A phenylalanine on one of the target's helices is the landmark of this site, with several side chains of the starting binder gathered around its ring. The target is an acyl-CoA thioesterase from an Actinomycetes bacterium, and the binder is a 63-residue minibinder. Every structure and binding outcome here is a computed prediction, with no experiment behind it.

Target sequence: MPRHQETFRVMWADTDASGRIYFAAIFRWVEAVETGLFRALGTDIFTTGQLPRVHVEADYRLPLRFDDQVELEMTVAKLGTSSLGFQWVGRRDDQVAFEGSHTIVFIGEDGVSAPIPSRERGLLDPAA

Starting binder: SLEDDEDYIKVTFKDENGNELTAIHSPKGIRVRLDFKNFYDYGLALSSLFKKYKPFLRLLRRR

The predicted pose of the binder on its target:
């Protein structure tokens, strides 16, 4: 299953007055790594607006604060007919600071779920 | 009696569009689950749900 990793540094804009990240800050990083995963696979499907999110789960284990560096690794965990599941882990200094999963759904021009195109399906599951 | 940090606490918040945030607070950490009904308003739904959640976090800090 495909995987992709990027490194992020916590900026002041990511934090509250205490210098700790807002819980929502990690989701911008998750979006960036998801985009990077599609780009590395050689597809521009992420540019179409046809991949809305339907579910997110996140476990927050260690605090993150200004100037921390986070390695975020994402893996395609599930490939359904119309849905795509990802798992991800964010590490600070080799320790898991957060981890989670999310699901996106491919939609057609009518705004209803549709099968993932066969080209992208092949890229997402090359062993099949 | 002390009632706040010994057990986990589960809360749920919904916005006007049916999007939902569930949070579980425990000694081991926090789990957040988000379920979205509006495909085109992810950023707004995220902002709206966390705006509701943030005041609850302040209440958990009482001692």

That landmark is the target's F23. The binder's third strand, including I30, V32, L34 and F36, pairs through backbone hydrogen bonds with the target strand running from V54 to Y60, while its helix lies against the target's F23, A24 and F27. Each mutant is built on the running best, initially the starting design, and compared with it.

## S48K/F50L

On the binder's helix, S48 has no steady target contact, while F50 rests against the target's F23, A24 and F27. In the S48K/F50L mutant, predicted binding is weaker. K48 makes no steady contact either, and L50 keeps F23 and A24 but loses F27. The shorter reach may matter, though the two edits cannot be separated.

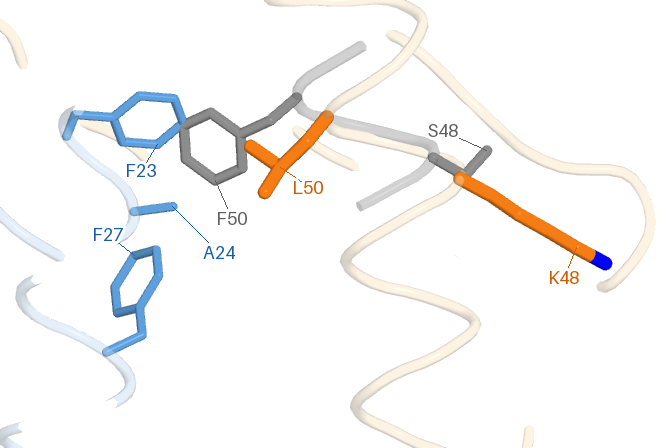
S48K/F50L near the target's F23, A24 and F27, with old side chains gray, new ones orange and target residues blue. In every panel, a dashed line is a polar contact in that particular model; only those that persist from model to model count as bonds in the text.

## Y42N

The binder's helix residue Y42 lies against the target's E31 and R53. With Y42N, what follows for modelled binding is impairment. Asparagine hydrogen-bonds to the backbone of R53 but gives up the packing, and one polar bond seems a poor trade for a broad ring.

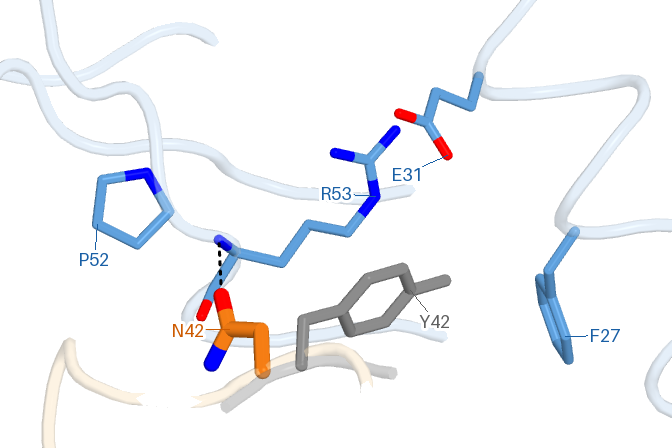
Y42N with the target's F27, E31, P52 and R53.

## R31F/V32E

On the binder's strand, R31 forms a salt bridge with the target's D59, and V32 touches Y60 while pairing with the backbone of A58. For R31F/V32E, predicted binding strength shrinks sharply. The mutant cannot be placed reliably on the target. Removing a salt bridge and putting a charge in a nonpolar spot could each contribute.

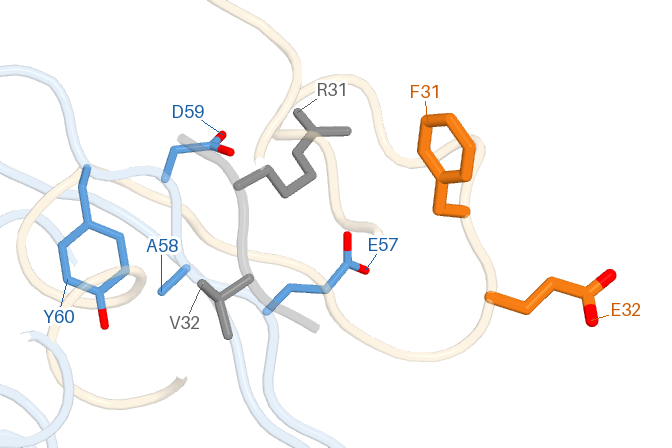
R31F/V32E laid onto the earlier pose, beside the target's E57, A58, D59 and Y60.

## F36I

The binder's F36 ends the paired strand, contacting the target's R53 and V54 and bonding to the V54 backbone. Predicted affinity for F36I is badly compromised. Isoleucine keeps V54 but loses R53, and the binder's L34 lets go of the target's F27 and H55. A compact, branched side chain probably cannot fill the ring's place.

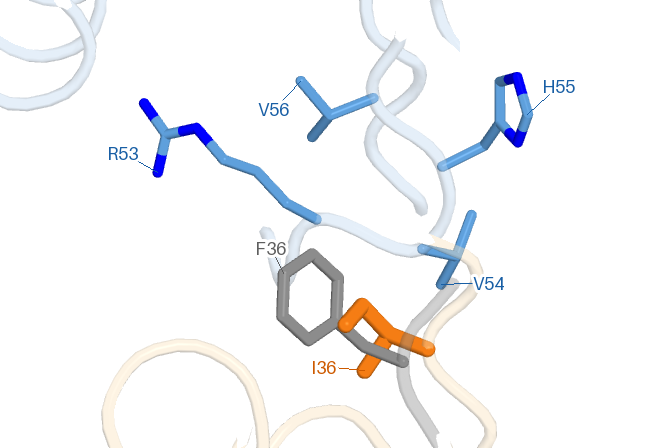
F36I with the target's R53, V54, H55 and V56.

## L46F

L46, on the binder's helix, touches the target's F27. Put simply, L46F is expected to make the binder stick less tightly. The ring reaches A24 as well as F27, but the binder's L34 loses its own contact with F27. Extra bulk here may crowd out a neighbor.

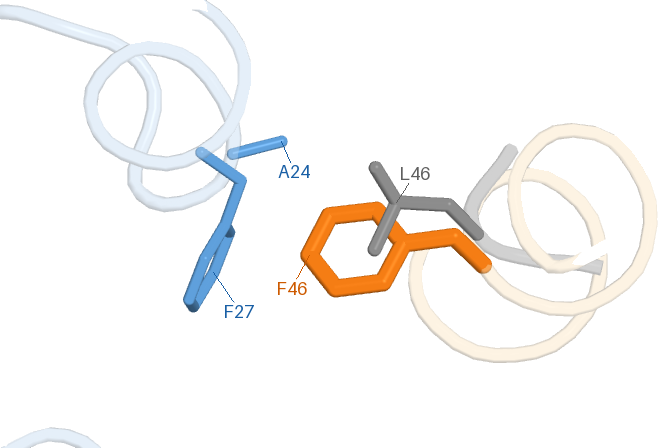
L46F with the target's A24 and F27.

## F36L

This edit puts leucine in place of the binder's F36, the ring against the target's R53 and V54. In the F36L mutant, modelled binding is far weaker. Leucine retains both partners and the backbone bond, so the contacts do not explain the drop. The ring's size or flatness may be what counts.

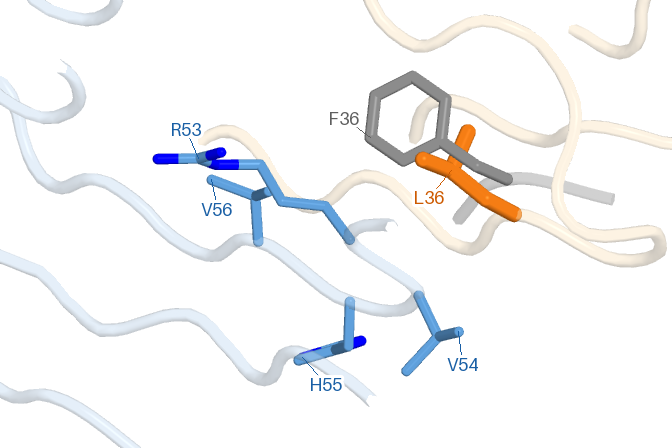
F36L with the target's R53, V54, H55 and V56.

## I30V

At the other end of the binder's strand, I30 touches the target's F23 and pairs with the backbone of Y60. The predicted effect of I30V on binding is enhancement. Valine keeps these interactions and also nestles against Y60, although the binder's Y42 loses the target's E31. A smaller side chain that still suits a strand may sit more snugly between the rings. I30V is carried forward as the running best.

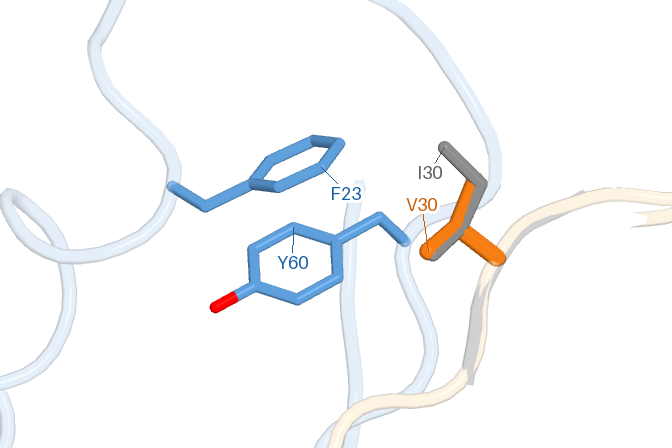
I30V with the target's F23 and Y60.

## F39I

In the running best, the binder's loop residue F39 covers the target's P52, V54, V105 and I107. For F39I, computed binding strength shrinks. Isoleucine leaves this hydrophobic patch and only grazes R53, which suggests it lacks the reach to get there from the loop.

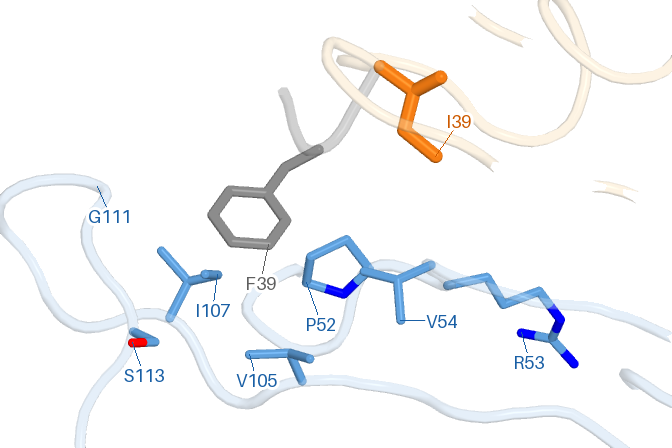
F39I with the target's P52, R53, V54, V105 and I107.

## L34R/F50A

The binder's L34 sits mid-strand against the target's F27 and V56, with backbone bonds to H55 and V56. Its F50 meets F23, A24 and F27 from the helix. Predicted affinity for L34R/F50A is severely compromised, and no trustworthy binding arrangement emerges. One edit brings charge into the hydrophobic center and the other strips away a ring, so either could be responsible.

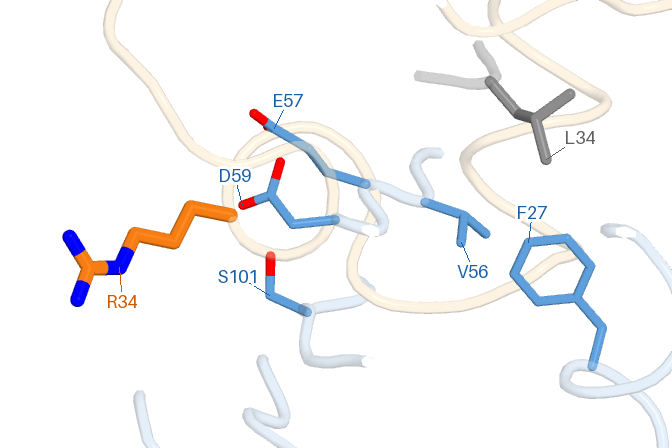
L34R laid onto the earlier pose, near the target's F27, V56, E57 and D59.

## F50W

Here tryptophan replaces the binder's F50, which spans the target's F23, A24 and F27. F50W is predicted to make the binder stick far less tightly. The larger ring touches Y22 and F23, abandoning A24 and F27. The binder's V30 also loses F23, and its R31 loses a salt bridge to the target's E57. Tryptophan seems too big to fit without disturbing the strand.

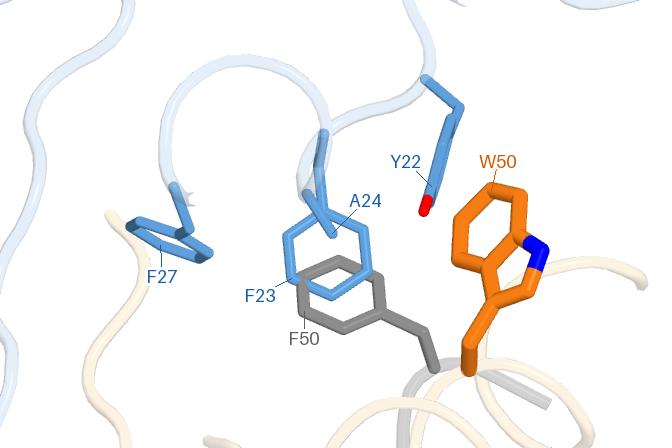
F50W with the target's Y22, F23, A24 and F27.

## F39V/L57N

The binder's F39 covers the target patch around V54, and L57, on its helix, leans on the target's F23. In the F39V/L57N mutant, predicted binding is much weaker. Valine holds only P52, and asparagine merely brushes F23. Hydrophobic contact thins at both ends of the interface, and the cost cannot be assigned to one edit.

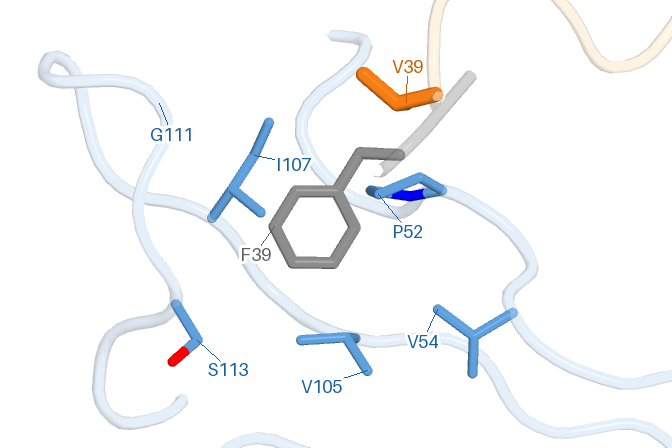
F39V with the target's P52, V54, V105 and I107.

## F36V

Valine now takes the place of the binder's F36, beside the target's R53 and V54. What follows for modelled binding is heavy impairment. V36 keeps V54 but loses R53, and the binder's L34 loses its packing with F27 and V56 and its bond to H55. Isoleucine, leucine and valine all fall well short, suggesting that hydrophobicity alone cannot replace this ring.

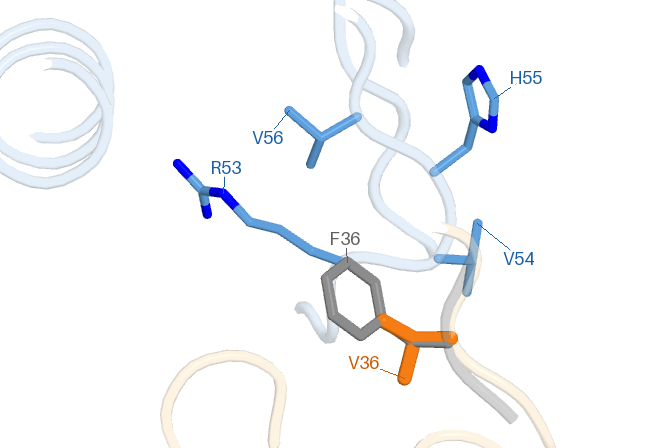
F36V with the target's R53, V54, H55 and V56.

## V30W

The binder's V30 touches the target's F23 and Y60 and bonds to the Y60 backbone. For V30W, expected binding strength falls steeply. The model finds no dependable placement for the binder. Given that valine outdoes isoleucine here, the space is probably too tight for tryptophan.

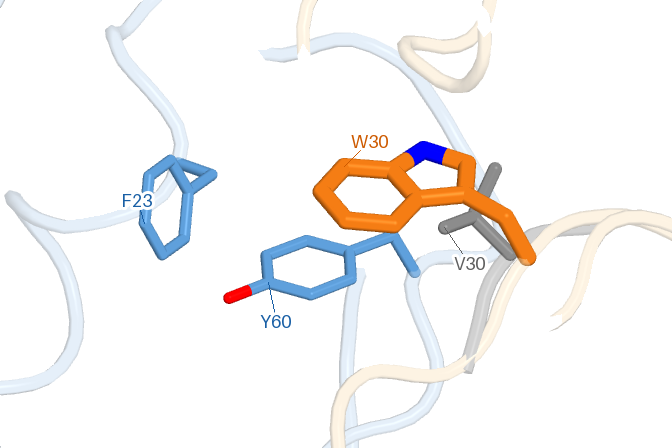
V30W with the target's F23 and Y60.

## V32L/F50L

The binder's V32 contacts the target's Y60 and pairs with A58, while its F50 contacts F23, A24 and F27. Predicted affinity for V32L/F50L is essentially unaltered. L32 adds contact with F23, whereas L50 retains only a faint touch on A24. A gain on the strand may offset a loss on the helix. The running best stays as it is.

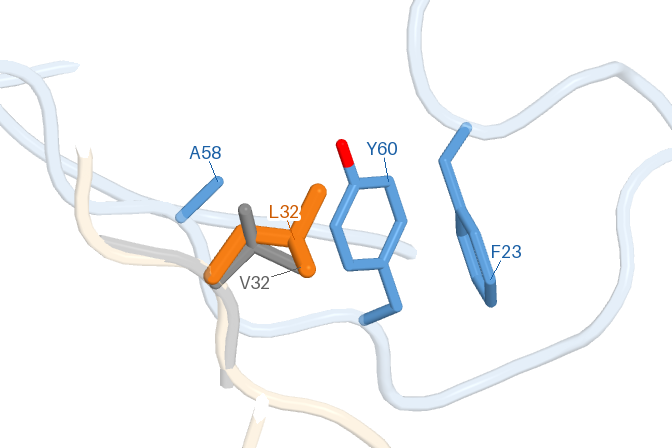
V32L with the target's F23, A58 and Y60.

## L34F

The binder's L34 fits against the target's F27 and V56. L34F is expected to make the binder stick much less tightly. Phenylalanine keeps the same partners and backbone bonds, and the binder's F36 gains V56 while its F39 loses V105. These small shifts hardly explain so large a drop, though a rigid ring may strain the center of the interface.

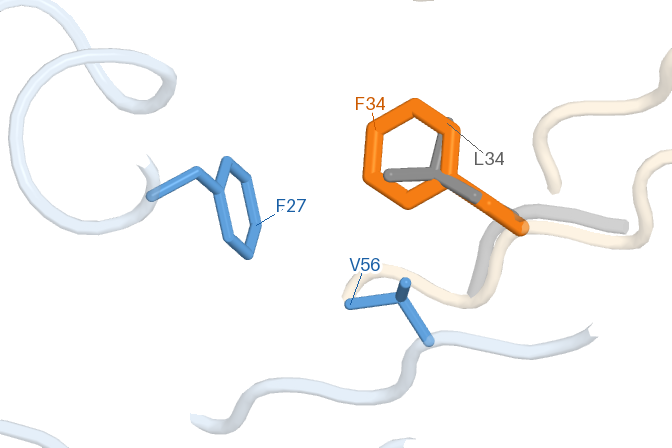
L34F with the target's F27 and V56.

## R31Q/L34M

In the running best, R31 forms salt bridges with the target's E57 and D59, and L34 contacts the target's F27 and V56. In the R31Q/L34M mutant, computed binding is weaker. Methionine preserves leucine's contacts, while glutamine hydrogen-bonds to D59 but forms no salt bridge. The lost charge is a plausible cause, but methionine's different shape could contribute too.

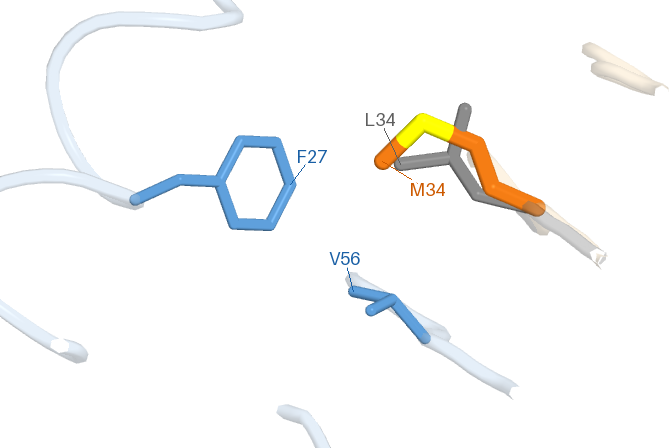
L34M with the target's F27 and V56.

## V32L/K54E

The binder's V32 touches the target's Y60 and pairs with A58, and its helix residue K54 rests on the target's Y22. With V32L/K54E, the predicted result is enhanced binding. Leucine keeps those strand interactions and reaches F23 as well, while E54 only skims Y22. Leucine's added reach, this time with F50 intact, is an appealing explanation, but neither edit is tested alone. Both are carried forward.

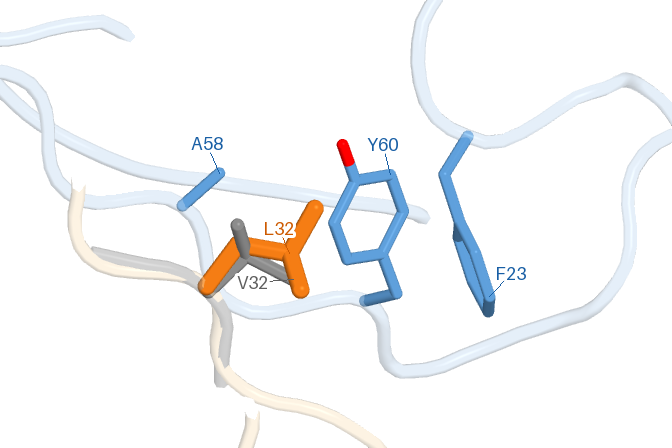
V32L with the target's F23, A58 and Y60.

## What this target wants

The best design overall is I30V/V32L/K54E, which has a confidently modelled interface and is predicted to bind far better than the start.

Final binder: SLEDDEDYIKVTFKDENGNELTAIHSPKGVRLRLDFKNFYDYGLALSSLFKKYEPFLRLLRRR

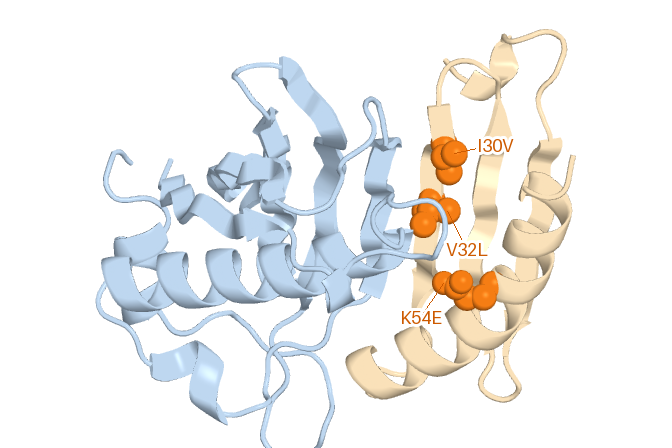
The whole final complex, with the target pale blue, the binder pale orange and side chains that differ from the start as orange spheres.

The predictions favor a binder strand that pairs with the target's V54 to Y60 through positions 30, 32, 34 and 36, with closely sized hydrophobic side chains. Valine suits position 30, against the target's F23 and Y60. Leucine at 32 reaches the same rings in the best design, alongside glutamate at 54. Leucine is preferred at 34, and phenylalanine at 36. Between them, the binder's R31 and R33 complement the target's acidic D59 and E57.

Beyond the strand, the predictions favor phenylalanine at binder position 39 for the target's P52, V54, V105 and I107, and tyrosine at 42 for its R53. On the helix, the best design keeps L46 and F50 against the target's F27, and Y53 and L57 against F23.

The changes to avoid are shrinking the rings at 36, 39 and 42, and adding bulk at 30, 34, 46 or 50. Charge at 32 or 34 also looks risky, though it is only tried alongside other edits. In these models, fit appears to matter more than simply adding hydrophobic surface.